The target was a DUF1433 domain-containing protein from Paenibacillus.

Target sequence: MSNEQKEIVQKAEIASLTYFKETYGIDVEFTGHKFIPSDLSHTVSLTGYVKGNKTQEIFSMVDYDTYEVKTGSVPEDIKPLK

Starting binder: SEEKKEILEEIEQTIQDFENIFFWILEQASKSSKENREKAFEIAKEIEERFVEVVKEKLKKLQ

Backbone model:
């Protein structure tokens, strides 16, 4: 993975951590990432789980031009704060 | 020609890239709540629309 891609993943993880905390009140740990081919989308996807419960899988999709979290997925039993 | 063969290989790669990411997104969405699943489907649709445009541009190079 290039240094540029490492920086993108780092920033996407920060944006995603903020999103999950503010939206669901949870802390997460990331286990992997997948870049969408750049000619199709400037998006990186992150996978992981709810901290302390590895069976509660999460994922997010982050625009790496703006670091907007396009979507963040949690198991159905985790309800948003709002 | 060699130029046309290269263009066809690019198209094949674009199709493989789209297939891989499209199904990966659908797989992740299937694990999600309805609202989050719908958002993931919307993103997959945007990628599909971009895929069509990329293929169209490469097809013009074959003409």
């Amino acid at each position: 993975m290039s240094n540029e891609q490492k920086e993108i993943v780092q920033k996407a993880e920060i944006a995603s951590l903020t999103y999950f905390k503010e939206t669901y009140g949870i802390d997460v740990e990331f286990t992997g990432h997948k870049f969408i081919p750049s000619d199709l989308s400037h998006t990186v996807s992150l996978t992981g789980y709810v901290k302390g419960n590895k069976t509660q899988e999460i994922f997010s999709m982050v625009d790496y031009d703006t670091y907007e979290v396009k979507t963040g997925s949690v198991p159905e039993d985790i309800k948003p704060l709002k | 020609s060699e130029e046309k063969k290269e263009i066809l290989e690019e198209i094949e790669q674009t199709i493989q890239d789209f297939e891989n990411i499209f199904f990966w997104i659908l797989e992740q969405a299937s694990k999600s709540s309805k609202e989050n699943r719908e958002k993931a489907f919307e993103i997959a649709k945007e990628i599909e629309e971009r895929f069509v445009e990329v293929v169209k541009e490469k097809l013009k190079k074959l003409q």

Every structure here was computed, and every verdict on binding came from a prediction rather than a measurement.

## Candidate 1: W24F

W24F came out ahead of the starting design in the prediction and became the incumbent. On the binder's first helix, the tryptophan had rested against target K34, S45 and T47, and phenylalanine kept all three neighbors. The smaller ring may have fitted this strand surface more comfortably, though the contacts alone did not explain the gain.

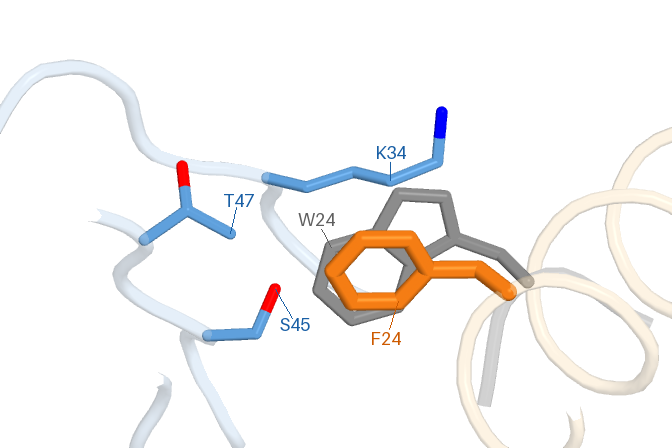
W24F beside target K34, S45 and T47, with the old side chain gray, the new one orange and target residues blue. The close-ups each come from a single predicted structure, whose polar contacts are dashed; some don't hold up in repeat predictions, and the text doesn't count them.

## Candidate 2: I25M and V54Y

Together, I25M and V54Y were strongly disfavored by the calculation, and the incumbent stood. Methionine met target M61 as isoleucine had, while the tyrosine on the second helix kept valine's contact with target D39 and also reached target L40. Binder N36 lost its hydrogen bond to the backbone of target G72. A bulky ring against the target loop could have shifted the binder, but neither mutation was tested alone.

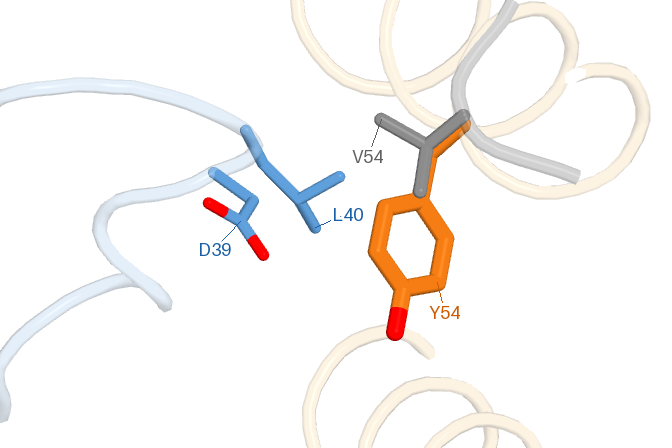
V54Y with target D39 and L40.

## Candidate 3: I21V and N36E

The pair I21V and N36E was superior by the score, and both were carried forward. On the first helix, valine touched only target I36, where isoleucine had also reached K34 and P37. At the start of the second helix, glutamate preserved asparagine's hydrogen bonds to target Y24 and the G72 backbone, and its contact with S73. It added hydrogen bonds to target Y19 and T71, including a backbone bond with T71. A longer side chain ending in a carboxylate suits such a cluster of hydroxyls, although its contribution could not be separated from valine's.

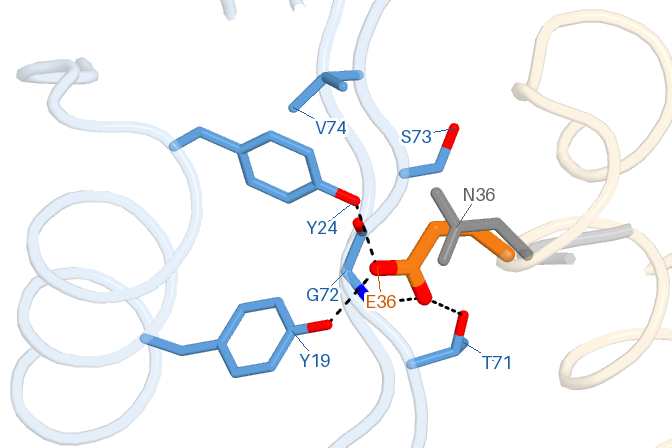
N36E among target Y19, Y24, T71, G72, S73 and V74.

## Candidate 4: E9K

E9K was predicted to be tolerated, with no real gain, and was not kept. Neither side chain at this first-helix position made steady contact with the target, which probably explained why reversing the charge mattered so little.

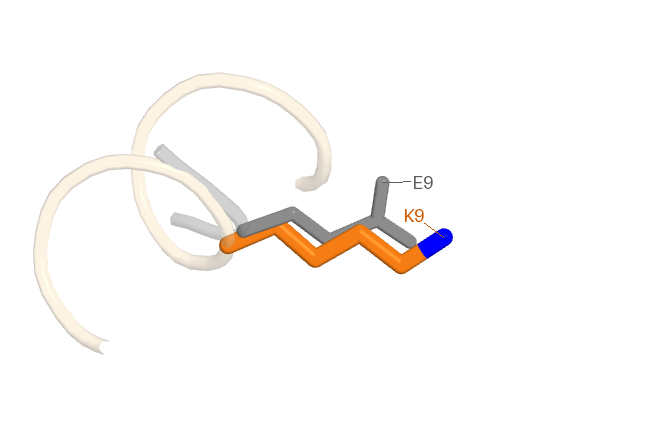
E9K, with no target residue near enough to be drawn.

## Candidate 5: I25L

With I25L the score was essentially level, so isoleucine stayed. Both residues lay against target M61 from the first helix, suggesting that the flexible methionine could accommodate either branching pattern.

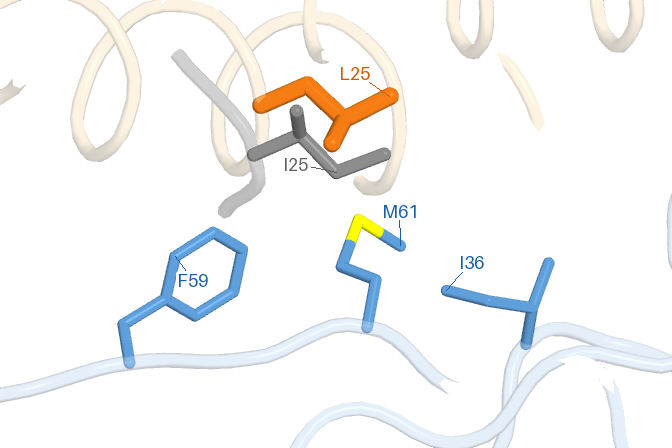
I25L with target I36, F59 and M61.

## Candidate 6: Q28E

Q28E was expected neither to help nor to hurt, and was set aside. Glutamine and glutamate, similar in size and shape, both leaned on target F59. This first-helix contact seemed indifferent to the added charge.

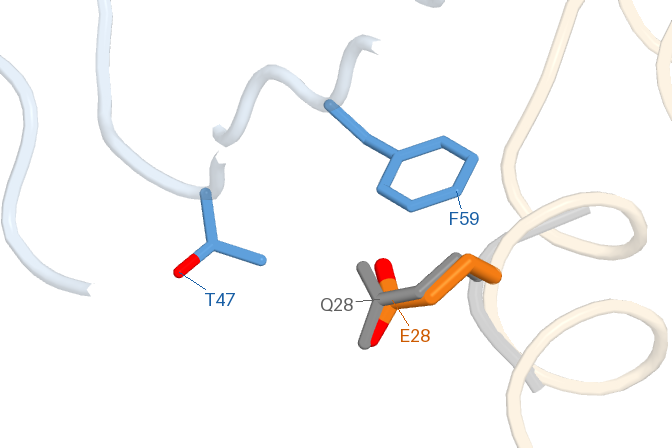
Q28E near target T47 and F59.

## Candidate 7: F23A and K34G

The calculation favored F23A with K34G, making this the new incumbent. Neither binder position, 23 on the first helix or 34 in the connecting loop, touched the target steadily before or after. The one new contact was binder E36 settling against target Y19. Glycine might have eased the turn leading into E36, but that was conjecture, since the two mutations came together.

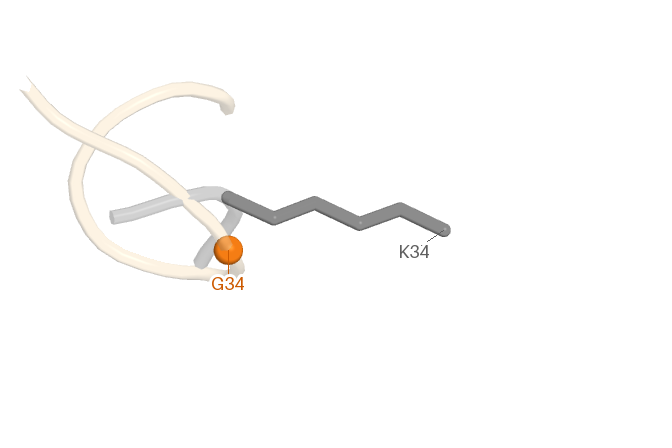
The binder's K34G, with no target residue close enough to show.

## Candidate 8: A40L

A40L was predicted to be advantageous and joined the incumbent. The alanine on the second helix had only grazed target T71, whereas leucine reached both T71 and F59. It most likely filled spare room over the target's strands with nonpolar surface. The gain came despite the loss of three contacts: binder N20's hydrogen bond to target K34, binder K31's salt bridge to target E57, and binder I47's packing against target L40. Binder D17 also came close to the like-charged target D39.

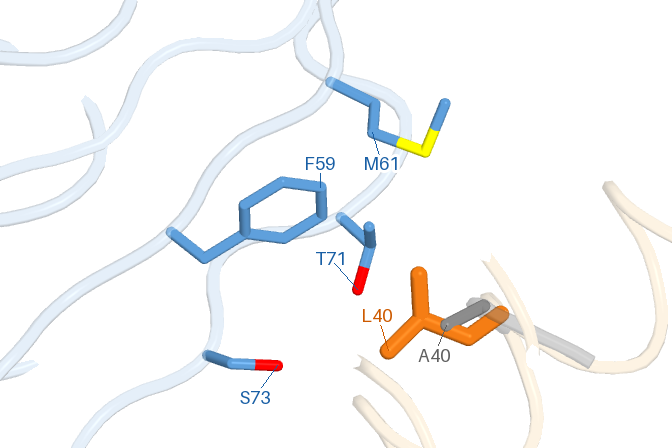
A40L facing target F59, M61, T71 and S73.

## Candidate 9: R50Y

R50Y came out far behind in the prediction and was dropped. From the second helix, arginine had lain against target L40 and donated a hydrogen bond to the backbone of target D39. Tyrosine kept only the packing, and binder E36 no longer rested on target Y19. The missing bond may have been compounded by a rigid ring fitting poorly against the target loop.

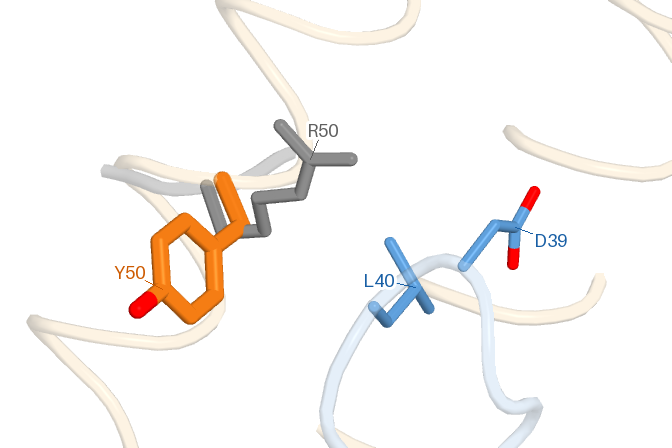
R50Y beside target D39 and L40.

## Candidate 10: D17L and V21A

Combining D17L and V21A gave a design inferior by the score, and neither was retained. On the first helix, leucine kept aspartate's contact with target P37 and removed the negative charge near target D39, while alanine held target I36 but lost P37. Farther away, binder E46 gained a salt bridge to target K70, but binder E36 lost its hydrogen bond to target Y24 and its packing with Y19 and S73. Thinner packing may have outweighed any electrostatic relief.

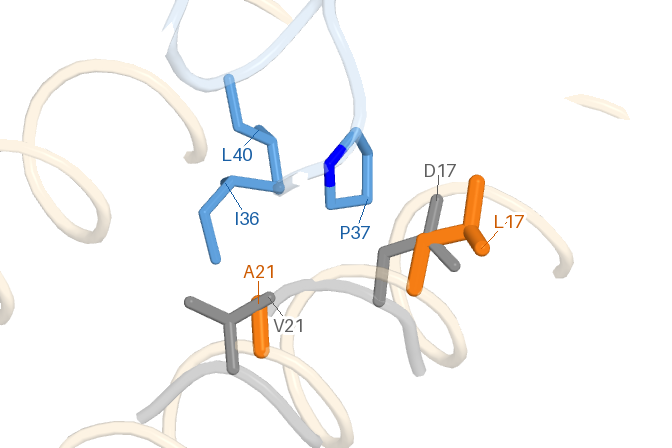
D17L and V21A with target I36, P37 and L40.

## Candidate 11: I47V

I47V was about even with the incumbent by the score and did not replace it. Isoleucine on the second helix had touched target S41, while the shorter valine only brushed S41 and L40. That contact apparently counted for little.

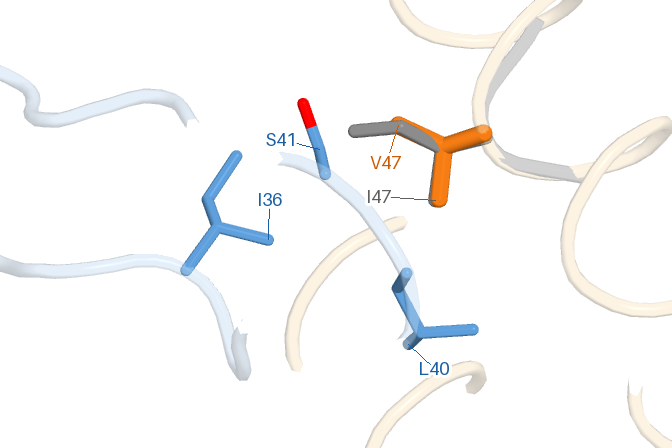
I47V near target I36, L40 and S41.

## Candidate 12: S32H

S32H was expected to hurt, so serine remained in the binder's loop. Histidine preserved the hydrogen bond to target S73 and added packing there, but binder E36 lost its hydrogen bonds to target Y19 and Y24. The larger residue plausibly disturbed that neighboring network.

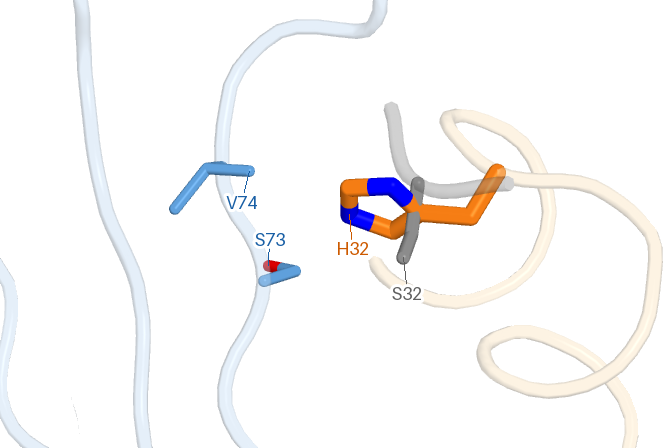
S32H with target S73 and V74.

## Candidate 13: F18E

The calculation disfavored F18E, leaving the incumbent unchanged. Both residues at this first-helix position scarcely reached target L40, so direct contacts offered little explanation. Binder I47 regained target L40 and binder E36 slipped off target Y19, hinting at a small change in how the binder sat.

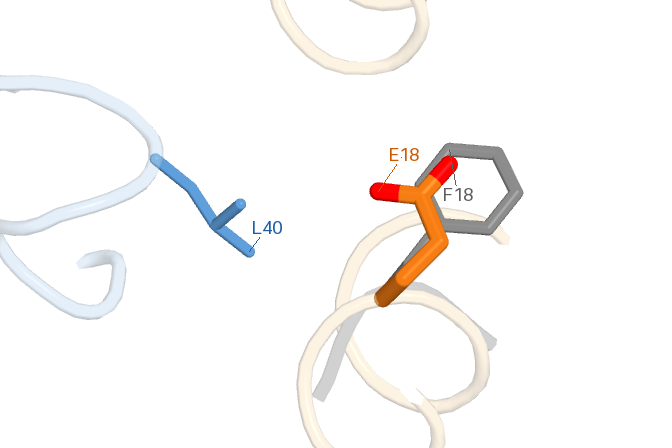
F18E and target L40.

## Candidate 14: F18S

F18S also fell behind in the prediction and was discarded. Serine only skimmed target L40, and the same shifts appeared at binder I47 and E36. Since an uncharged replacement lost ground too, removal of the ring seemed the likelier cause, perhaps because it supported the binder's own fold.

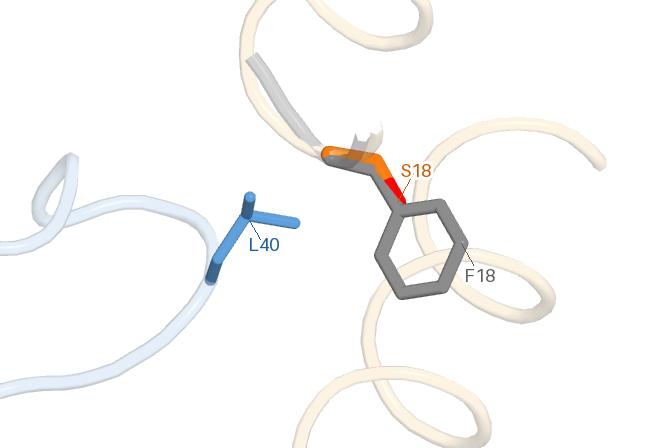
F18S and target L40.

## Candidate 15: I43D

I43D was predicted to be severely damaging and was rejected. Isoleucine in the middle of the second helix had nestled against target M61, K70 and T71, and aspartate exchanged all that for a hydrogen bond to T71. Binder E36 also lost its contacts with target Y19 and its backbone bond with T71. The new bond presumably could not repay the lost packing and the cost of partly burying a charge.

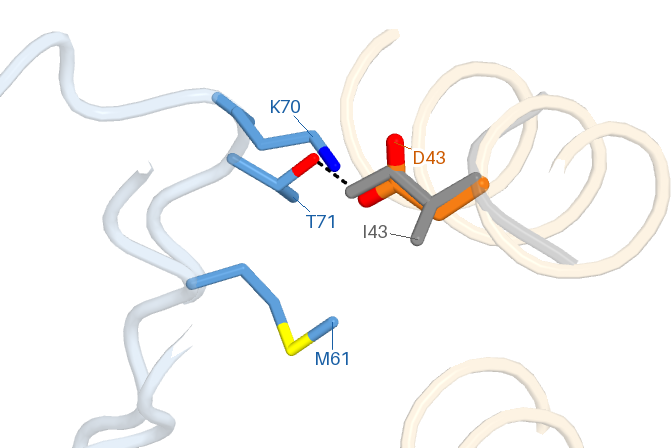
I43D against target M61, K70 and T71.

## Candidate 16: K31E and L40H

K31E together with L40H was inferior by the score, and the incumbent held. At the end of the first helix, lysine had been just within reach of target E57, while glutamate had no steady partner. Histidine at binder position 40 retained target T71 but lost F59, and binder E36 lost bonds with target Y24 and T71. This fitted a preference for a nonpolar residue at 40, although an acid near E57 could have contributed.

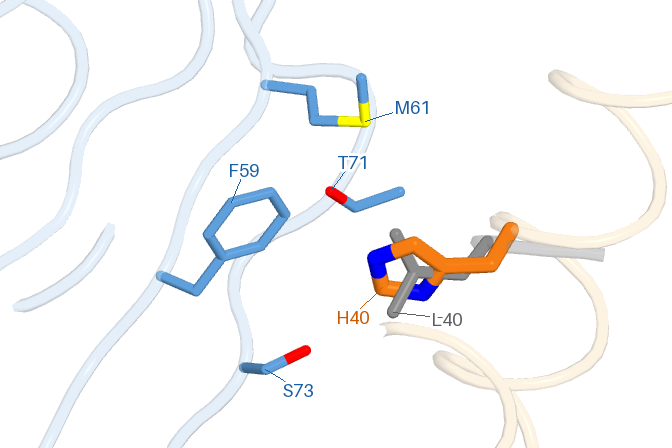
The binder's L40H with target F59, M61, T71 and S73.

## Candidate 17: E19Q and Q28E

E19Q and Q28E, both on the first helix, were predicted to be tolerated but brought no advantage and were not adopted. Position 19 had no steady target contact either way, and position 28 again stayed against target F59. Binder E36 lost its packing with target Y19, suggesting that this loss alone did not explain the earlier setbacks.

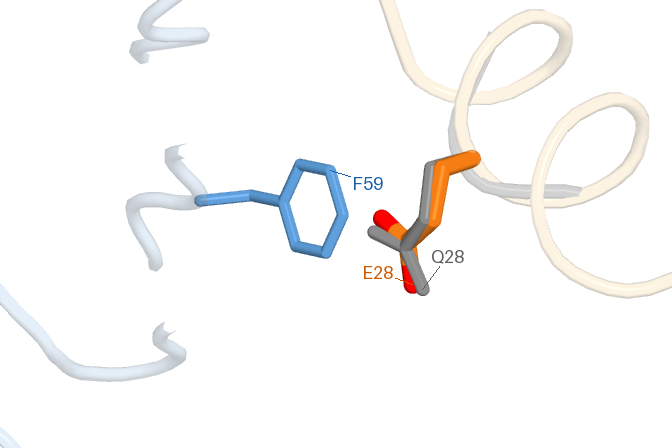
Q28E beside target F59.

## Candidate 18: F18G and R50A

The prediction put F18G with R50A behind the incumbent. Position 18 remained at the fringe of target L40, while alanine at 50 touched that leucine but gave up the bond to the target D39 backbone. Binder E36 lost its bond to target Y24, and new contacts, including a salt bridge from binder E46 to target K70, did not compensate. Either mutation could have been responsible. The setback was smaller than with R50Y, suggesting that tyrosine had cost more than just a hydrogen bond.

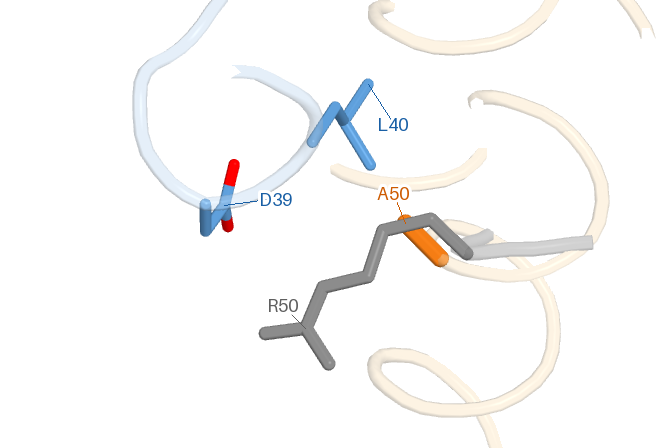
R50A with target D39 and L40.

## The resulting design

Candidate 8 was the best overall, carrying I21V, F23A, W24F, K34G, N36E and A40L. It was far superior to the start by the score, and its interface was predicted with confidence.

Final binder: SEEKKEILEEIEQTIQDFENVFAFILEQASKSSGEEREKLFEIAKEIEERFVEVVKEKLKKLQ

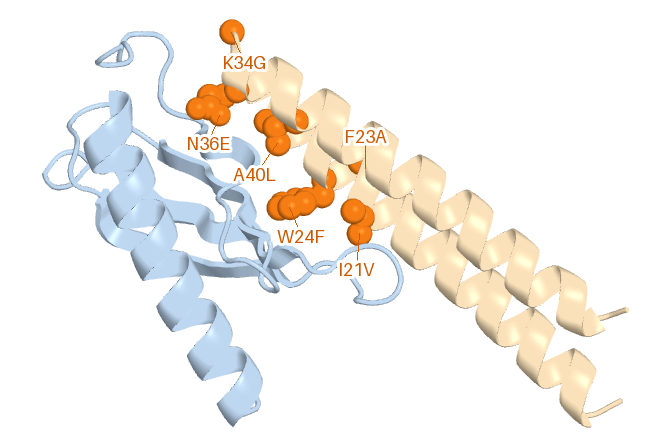
The final complex, with the target pale blue, the binder pale orange and side chains that differ from the start as orange spheres.

## What the predictions favored

The predictions favored nonpolar packing over the target strands around F59, M61 and T71, supplied by binder L40, I43 and either isoleucine or leucine at 25. Phenylalanine was preferred to tryptophan at 24, against target K34 and S45, while binder V21 covered target I36 and P37.

Hydrogen bonds flanked this patch in the favored designs. On one side, binder E36 engaged target Y19, Y24, T71 and G72, with the small S32 bonding to target S73. On the other, the long, flexible binder R50 reached the backbone of target D39.

The changes to avoid, by the calculation, were an acid at binder position 43, tyrosine at 50, histidine at 32 and polar replacements for F18, despite its marginal contact. Alanine at 21, histidine at 40 and tyrosine at 54 were suspect, though each was disfavored only as part of a pair. Positions 9, 19, 28 and 47 tolerated the substitutions tried.